Editing a nanobody against an Arm DNA-binding domain

The target is an Arm DNA-binding domain-containing protein from Pseudomonadota: MLNDAKLRGAKPRDKAYKLTDSHRLYLEVKPSGGKLWRWNYSYDGKQKSMNFGIYPMVSLLDARTKRDEAYAVLC

The starting nanobody, numbered sequentially along the chain: EVQLVESGGGLVQAGGSLRLSCAASGFTIRDYDFYWYRQAPGKEREWVAAINSGGSTFYADSVKGRFTISRDNSKNTVYLQMNSLKPEDTAVYYCNVQKWLGPFRRLSYWGQGTQVTVSS

In silico complex, binder last:
């Protein structure tokens, strides 16, 4: 599970990498230093992905709320 | 028809300043979040600054202290004040507006971009 210290402390690397929370929510850390919230889900038998916006404008709580809201709509 | 039109780009010497404008038409900006992005040739588009509908501002580390985003709801326009410009700031600058209506209903519109070139 993520916390704000991990999010703030995440440094860019040569390649994009993921910091995983729970329920398929993760933060993608780009080489440019951008931090993008993403959520993986399945729809109609296909794997899909959605972005929830940029950290820190979208906080950890905001991202989890968006994930829970999106999961509820799928169901 | 929704449109976003960036202006104010140009050629400037390092250490100089430019003010970009993003003028909106076809909607009222009051309830929308605004973003500035930039893209240099051969590089991926990167986020620069954001201002939410409540007026809170956010900046990429590379521009903090040099760039200021603001909004003027009466002119339906968002601005990016760029000070202490460096050659690394050379890019096409795009404004993007978004409104979250729900997890599968996000409004998102992009402008055409304005070129900023910073010479040494």
């Amino acid at each position: 599970m993520l916390n704000d210290a991990k999010l703030r402390g995440a440094k860019p690397r040569d390649k994009a990498y993921k910091l995983t929370d729970s329920h398929r929510l993760y933060l993608e850390v780009k080489p440019s230093g951008g931090k993008l919230w993403r959520w993986n889900y399945s729809y109609d038998g296909k794997q899909k992905s959605m972005n929830f916006g940029i950290y820190p404008m979208v906080s950890l709580l905001d991202a989890r709320t968006k994930r829970d809201e999106a999961y509820a709509v799928l169901c | 028809e929704v449109q976003l039109v960036e202006s104010g780009g140009g050629l400037v010497q390092a250490g100089g300043s430019l003010r970009l404008s993003c003028a909106a038409s076809g909607f009222t900006i009051r309830d929308y979040d605004f973003y500035w992005y930039r893209q240099a040739p051969g590089k991926e588009r990167e986020w620069v600054a954001a201002i939410n509908s409540g007026g809170s501002t956010f900046y990429a580390d590379s521009v903090k202290g040099r760039f200021t985003i603001s909004r003027d709801n009466s002119k339906n326009t968002v601005y990016l004040q760029m000070n202490s410009l460096k050659p690394e700031d050379t890019a096409v600058y795009y404004c993007n507006v978004q409104k979250w209506l729900g997890p599968f209903r996000r409004l998102s519109y992009w402008g055409q971009g304005t070129q900023v070139t910073v010479s040494s």

The structures here are computed models, so every effect on binding is a prediction, not a measurement.

Trial 1. The edit was W to Y at position 100, in the nanobody's CDR3, where the tryptophan lay against the target's F52 and K66. The takeaway was that predicted binding held steady, so the starting design remained the parent. Y100 kept K66, left F52 and hydrogen-bonded to the target's E69. The polar gain may have offset the lost aromatic packing.

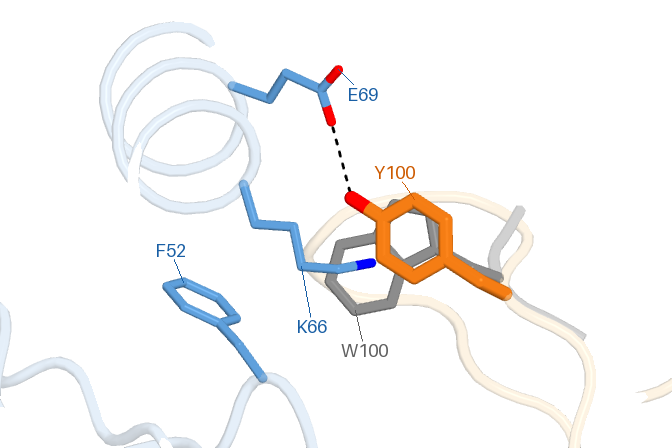
W to Y at position 100 near the target's F52, K66 and E69, with the old side chain gray, the new one orange and target residues blue. The close-ups each come from a single predicted structure, whose polar contacts are dashed; the text follows the consensus of the predictions, so the two can differ.

Trial 2. The edits were Y to F at position 35 in CDR1 and S to T at position 53 in CDR2. Y35 touched the target's M57, while S53 had no lasting contact. Against the target, the variant was predicted to outperform the parent, and it became the new parent. F35 reached the target's I54 as well as M57, and T53 stayed out of contact. A ring without a hydroxyl plausibly suits those greasy loop residues, though the two edits weren't tested separately.

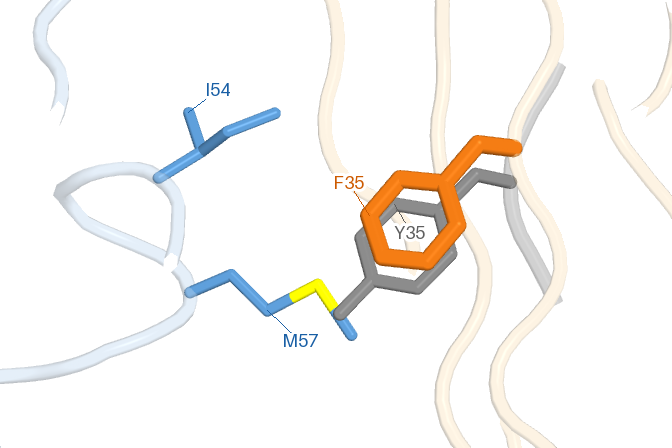
Y to F at position 35, with the target's I54 and M57.

Trial 3. This combined D to M at position 33, F to W at position 35 and F to L at position 104. In CDR1, D33 touched the target's M57 and F35 touched I54 and M57. In CDR3, F104 sat against the target's Y41, M50, A70, V73 and L74. With the parent as the baseline, predicted affinity fell sharply, and the edits were dropped. No reliable bound structure emerged, so I can't say which edit did the damage.

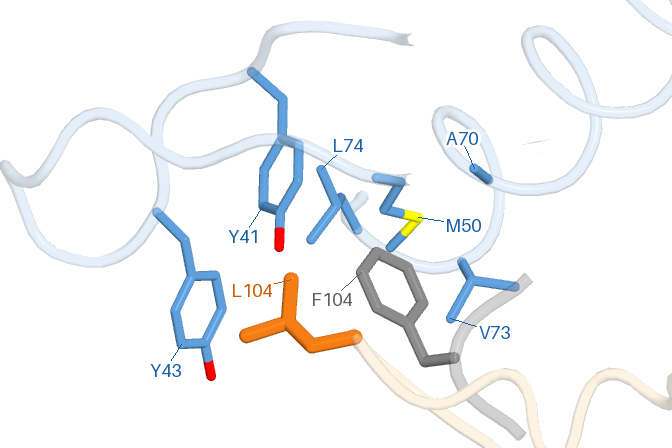
F to L at position 104, with the target's Y41, Y43, M50, A70, V73 and L74.

Trial 4. The edit was R to Y at position 106 in CDR3. The arginine hydrogen-bonded to the target's strand residue N51, including its backbone. The upshot was that predicted binding deteriorated, and R106 stayed. Y106 made no lasting contact, although the nanobody's N52 picked up the target's M57. A stiff ring probably can't stand in for arginine's long, flexible arm of hydrogen-bond donors.

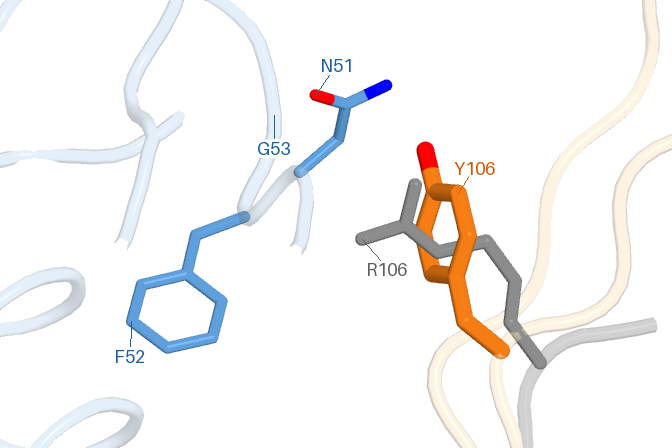
R to Y at position 106, with the target's N51, F52 and G53.

Trial 5. The edit was F to I at position 104, replacing the ring that lay against the target's Y41, M50, A70, V73 and L74. The isoleucine variant performed better than the parent in the prediction and was carried forward. I104 kept M50 and the helix residues A70, V73 and L74 but gave up Y41, while the nanobody's P103 lost A70. The contacts alone don't explain the gain. My guess is that a compact, branched side chain fits this mostly aliphatic patch more comfortably.

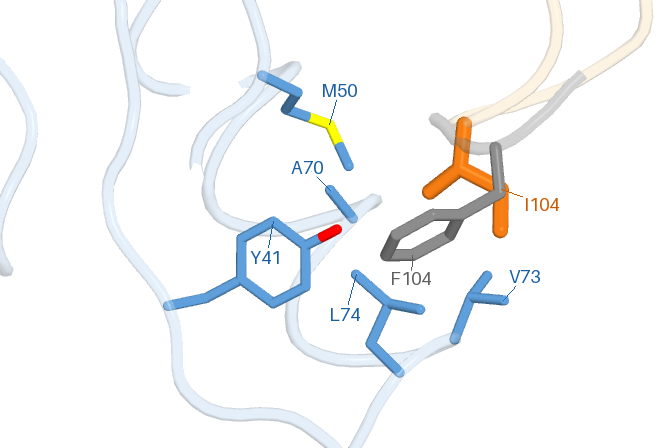
F to I at position 104, with the target's Y41, M50, A70, V73 and L74.

Trial 6. The edits were F to T at position 34 in CDR1, F to Y at position 58 in CDR2 and G to S at position 102 in CDR3. Only F58 had steady contacts, with the target's P56 and M57. Relative to the parent, the set raised predicted affinity, and all three were kept. Y58 touched the same residues, and T34 and S102 stayed off the target. The cause isn't visible in the contacts, though replacing a flexible glycine might have steadied CDR3.

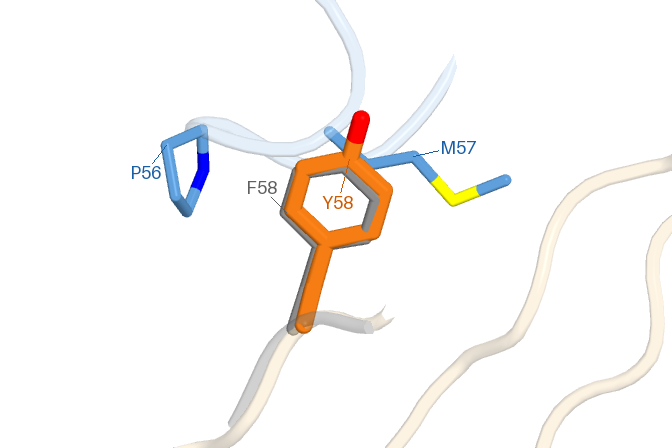
F to Y at position 58, with the target's P56 and M57.

Trial 7. This trial made F to R at position 35, I to L at position 104 and R to M at position 106. The old residues covered the target's I54 and M57, the hydrophobic patch around V73, and N51, respectively. The result was that predicted binding deteriorated badly, so the parent stood. The variant couldn't be placed on the target with confidence. Putting a charge against nonpolar residues and removing the donors for N51 are both plausible causes.

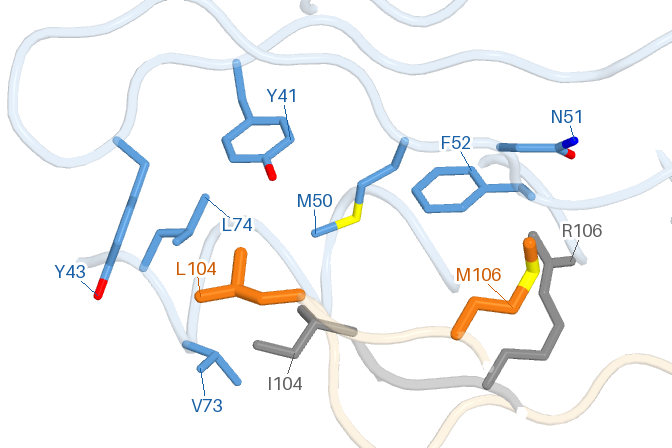
I to L at position 104 and R to M at position 106, with the target's Y41, Y43, M50, N51, F52, V73 and L74.

Trial 8. The edits were A to V at position 50 in CDR2, I to V at position 104 and R to K at position 106. A50 touched the target's M57, I104 the hydrophobic patch and R106 N51. The variant was predicted to perform far worse than the parent and was set aside. Its binding mode was uncertain. Each swap is conservative, but valine is bulkier than alanine and shorter than isoleucine, and lysine lacks arginine's hydrogen-bonding geometry, so small mismatches may have added up.

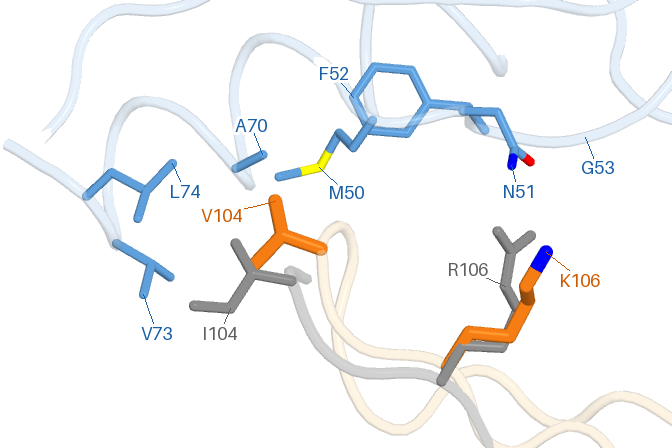
I to V at position 104 and R to K at position 106, laid onto the parent's pose, with the target's M50, N51, F52, G53, A70, V73 and L74.

Trial 9. The edits were T to F at position 34, W to Y at position 100 and I to F at position 104. T34 had no steady contact, W100 now rested on the target's F52 alone, and I104 sat on the hydrophobic patch. Taking the parent as the baseline, they lowered predicted affinity greatly, and none was kept. F104 regained the target's Y41 and P103 regained A70, but Y100 only grazed K66 and E69, and R106 lost its bond to the N51 backbone. Undoing the edit from trial 5 likely contributed, and tyrosine at 100 may have been less tolerable in this background.

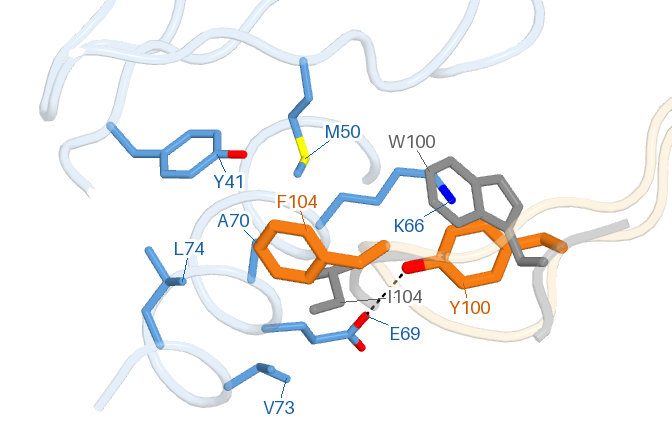
I to F at position 104 and W to Y at position 100, with the target's Y41, M50, K66, E69, A70, V73 and L74.

Trial 10. This paired F to Y at position 35, which touched the target's I54 and M57, with W to H at position 100, which touched F52. The takeaway was a steep decline in predicted binding, leaving the parent in place. Y35 kept the same partners, whereas H100 lost F52 and just brushed K66. I'd suspect the smaller, more polar histidine, although the restored hydroxyl at 35 could share the blame.

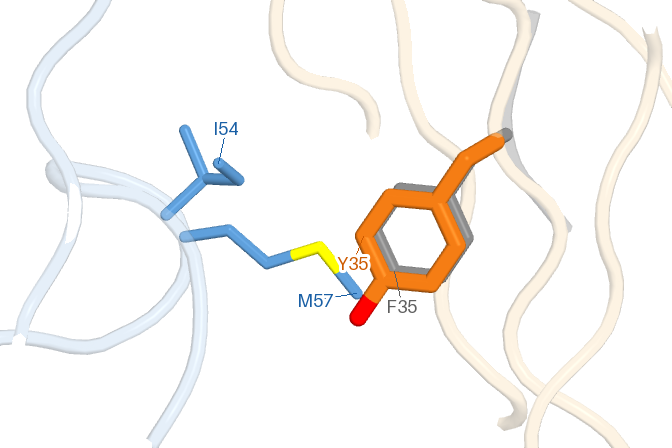
F to Y at position 35, with the target's I54 and M57.

Trial 11. The edits were N to L at position 52 in CDR2, W to Y at position 100 and R to H at position 106. The nanobody's N52 skimmed the target's M57, W100 lay on F52 and R106 bonded to N51. Against the target, this variant was expected to do much worse than the parent, and it was discarded. There was no trustworthy complex to inspect. Histidine may be too short to reach N51, but it wasn't tried alone.

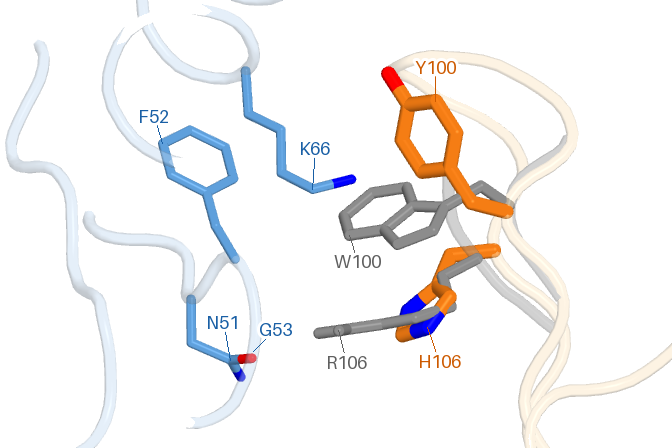
R to H at position 106 and W to Y at position 100, laid onto the parent's pose, with the target's N51, F52, G53 and K66.

Trial 12. The edit was P to M at position 103 in CDR3, where the proline sat against the target's helix at E69 and V73. Compared with the parent, it cut predicted affinity sharply, so proline stayed. M103 touched the target's T65, K66 and E69 and made a backbone hydrogen bond to K66, and W100 also gained K66. However, I104 lost M50 and L74. Proline's rigid backbone probably helps aim I104 at its patch, and the new contacts apparently couldn't compensate.

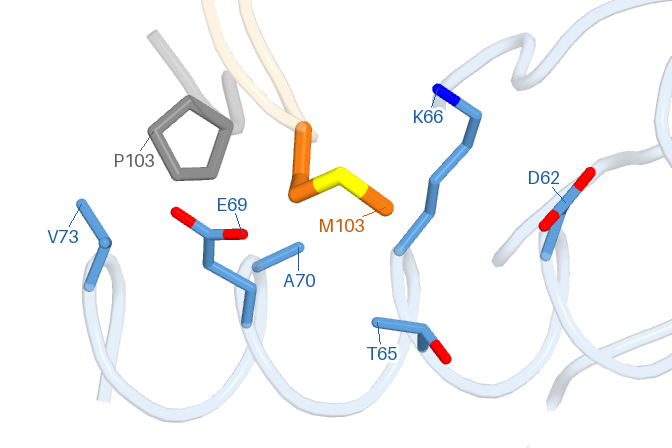
P to M at position 103, with the target's D62, T65, K66, E69, A70 and V73.

Trial 13. The edit was R to S at position 106, replacing the side chain that bonded to the target's N51. The upshot was weaker predicted binding, and the parent was retained. S106 had no stable contact. With both a small hydroxyl residue and a large one (trial 4) losing N51, arginine's particular reach and donor geometry seem to matter.

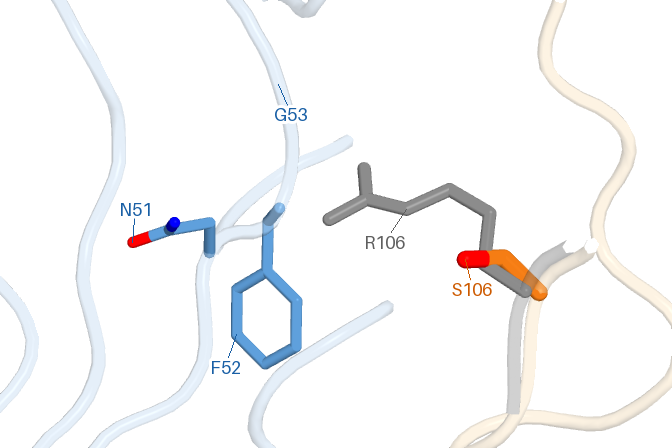
R to S at position 106, with the target's N51, F52 and G53.

Trial 14. The edits were P to H at position 103 and I to R at position 104. P103 touched the target's E69 and V73, and I104 touched M50, A70, V73 and L74. The variant fared far worse than the parent in the prediction and wasn't kept. The modelling didn't settle on a bound arrangement. Burying a charge in a hydrophobic patch is usually costly, and losing the proline may have compounded it.

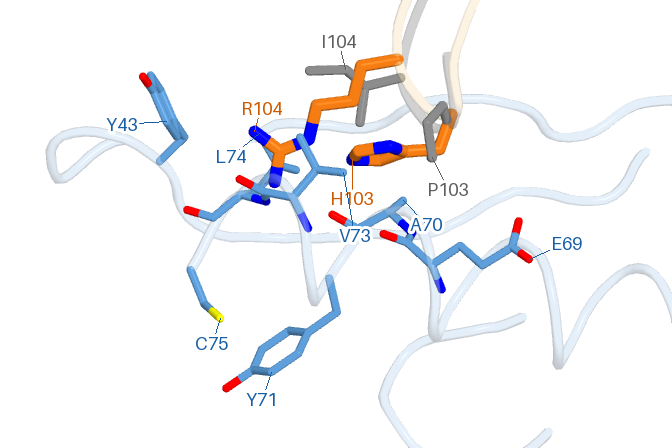
I to R at position 104 and P to H at position 103, laid onto the parent's pose, with the target's Y43, E69, A70, Y71, V73, L74 and C75.

Trial 15. This combined D to E at position 33, I to M at position 104 and R to S at position 106, whose old side chains met the target's M57, the hydrophobic patch and N51. From the parent's baseline, predicted affinity dropped a long way, and the edits were rejected. No dependable pose was found. Serine at 106 had cost less on its own, which suggests that E33, M104 or both added to the loss.

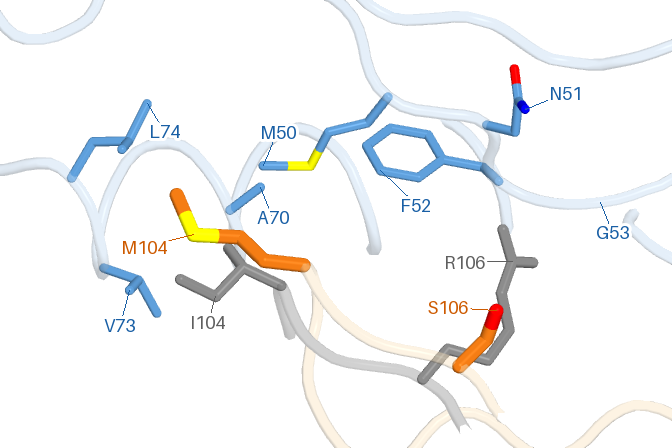
I to M at position 104 and R to S at position 106, with the target's M50, N51, F52, G53, A70, V73 and L74.

Trial 16. The edits were F to Y at position 35, P to I at position 103 and I to G at position 104. F35 lay on the target's I54 and M57, while P103 and I104 covered the helix and M50. The result was much poorer predicted binding, so the parent carried on. The placement on the target was unreliable. Glycine offers the patch no side chain, and together with the loss of proline it likely loosened CDR3.

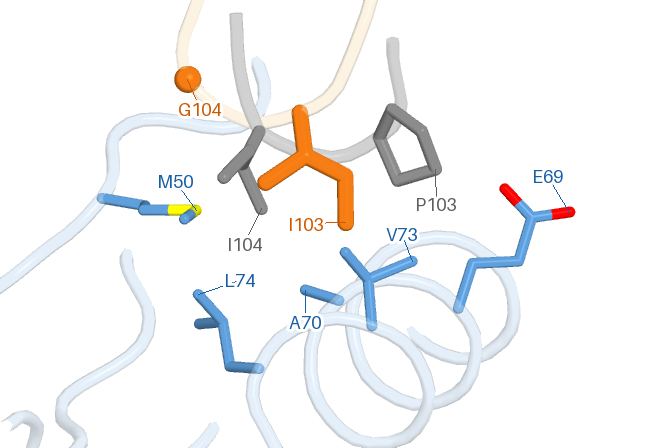
P to I at position 103 and I to G at position 104, with the target's M50, E69, A70, V73 and L74.

Trial 17. The edits were F to W at position 35, N to S at position 52 and P to I at position 103. F35 touched the target's I54 and M57, N52 grazed M57, and P103 touched E69 and V73. Against the target, the variant was predicted to fall far short of the parent and was dropped. W35 and S52 kept much the same contacts. I103 spread over the target's K66, E69, A70 and V73, but I104 lost M50 and A70. That echoes trial 12 and points to the missing proline, without clearing the other edits.

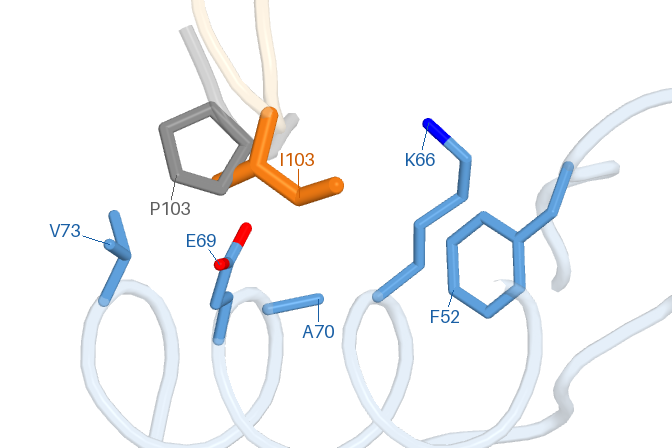
P to I at position 103, with the target's F52, K66, E69, A70 and V73.

The best design overall was the one from trial 6: EVQLVESGGGLVQAGGSLRLSCAASGFTIRDYDTFWYRQAPGKEREWVAAINTGGSTYYADSVKGRFTISRDNSKNTVYLQMNSLKPEDTAVYYCNVQKWLSPIRRLSYWGQGTQVTVSS

It carried T34, F35, T53, Y58, S102 and I104, and was predicted to bind far better than the start, with a confidently modelled interface.

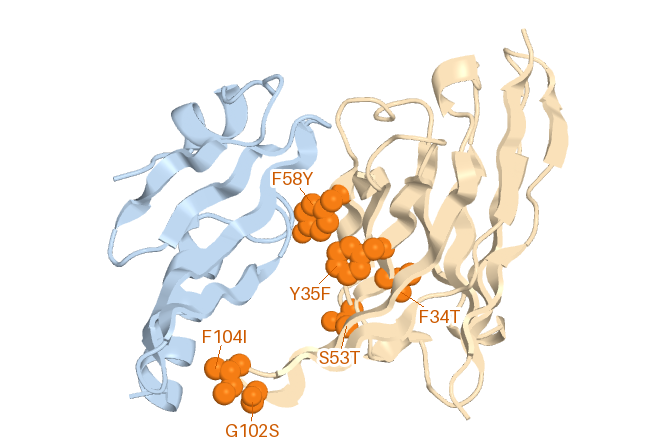
The final complex, with the target pale blue, the nanobody pale orange and side chains that differ from the start as orange spheres.

So what does this target want? At its patch of M50, A70, V73 and L74, the predictions favor a compact hydrophobic side chain, with isoleucine at nanobody position 104 beating phenylalanine. The other replacements there lost, but only in combinations. They also favor proline at 103 against the target's helix, arginine at 106 to hydrogen-bond with the target's N51, and a large aromatic at 100. Tryptophan there lay on the target's F52, and tyrosine matched it only in the starting design.

On the target's I54, P56 and M57 loop, the predictions favor largely aromatic cover from the nanobody's F35, Y58 and framework W47. D33 and the small A50 also sat against M57, and framework E46 touched the target's S32. The models argue against replacing P103 or R106 and, less directly, against putting charge at 35 or 104. Be wary, too, of chasing extra contacts, since those gained at 103 came with a less well seated I104 and much weaker predicted binding.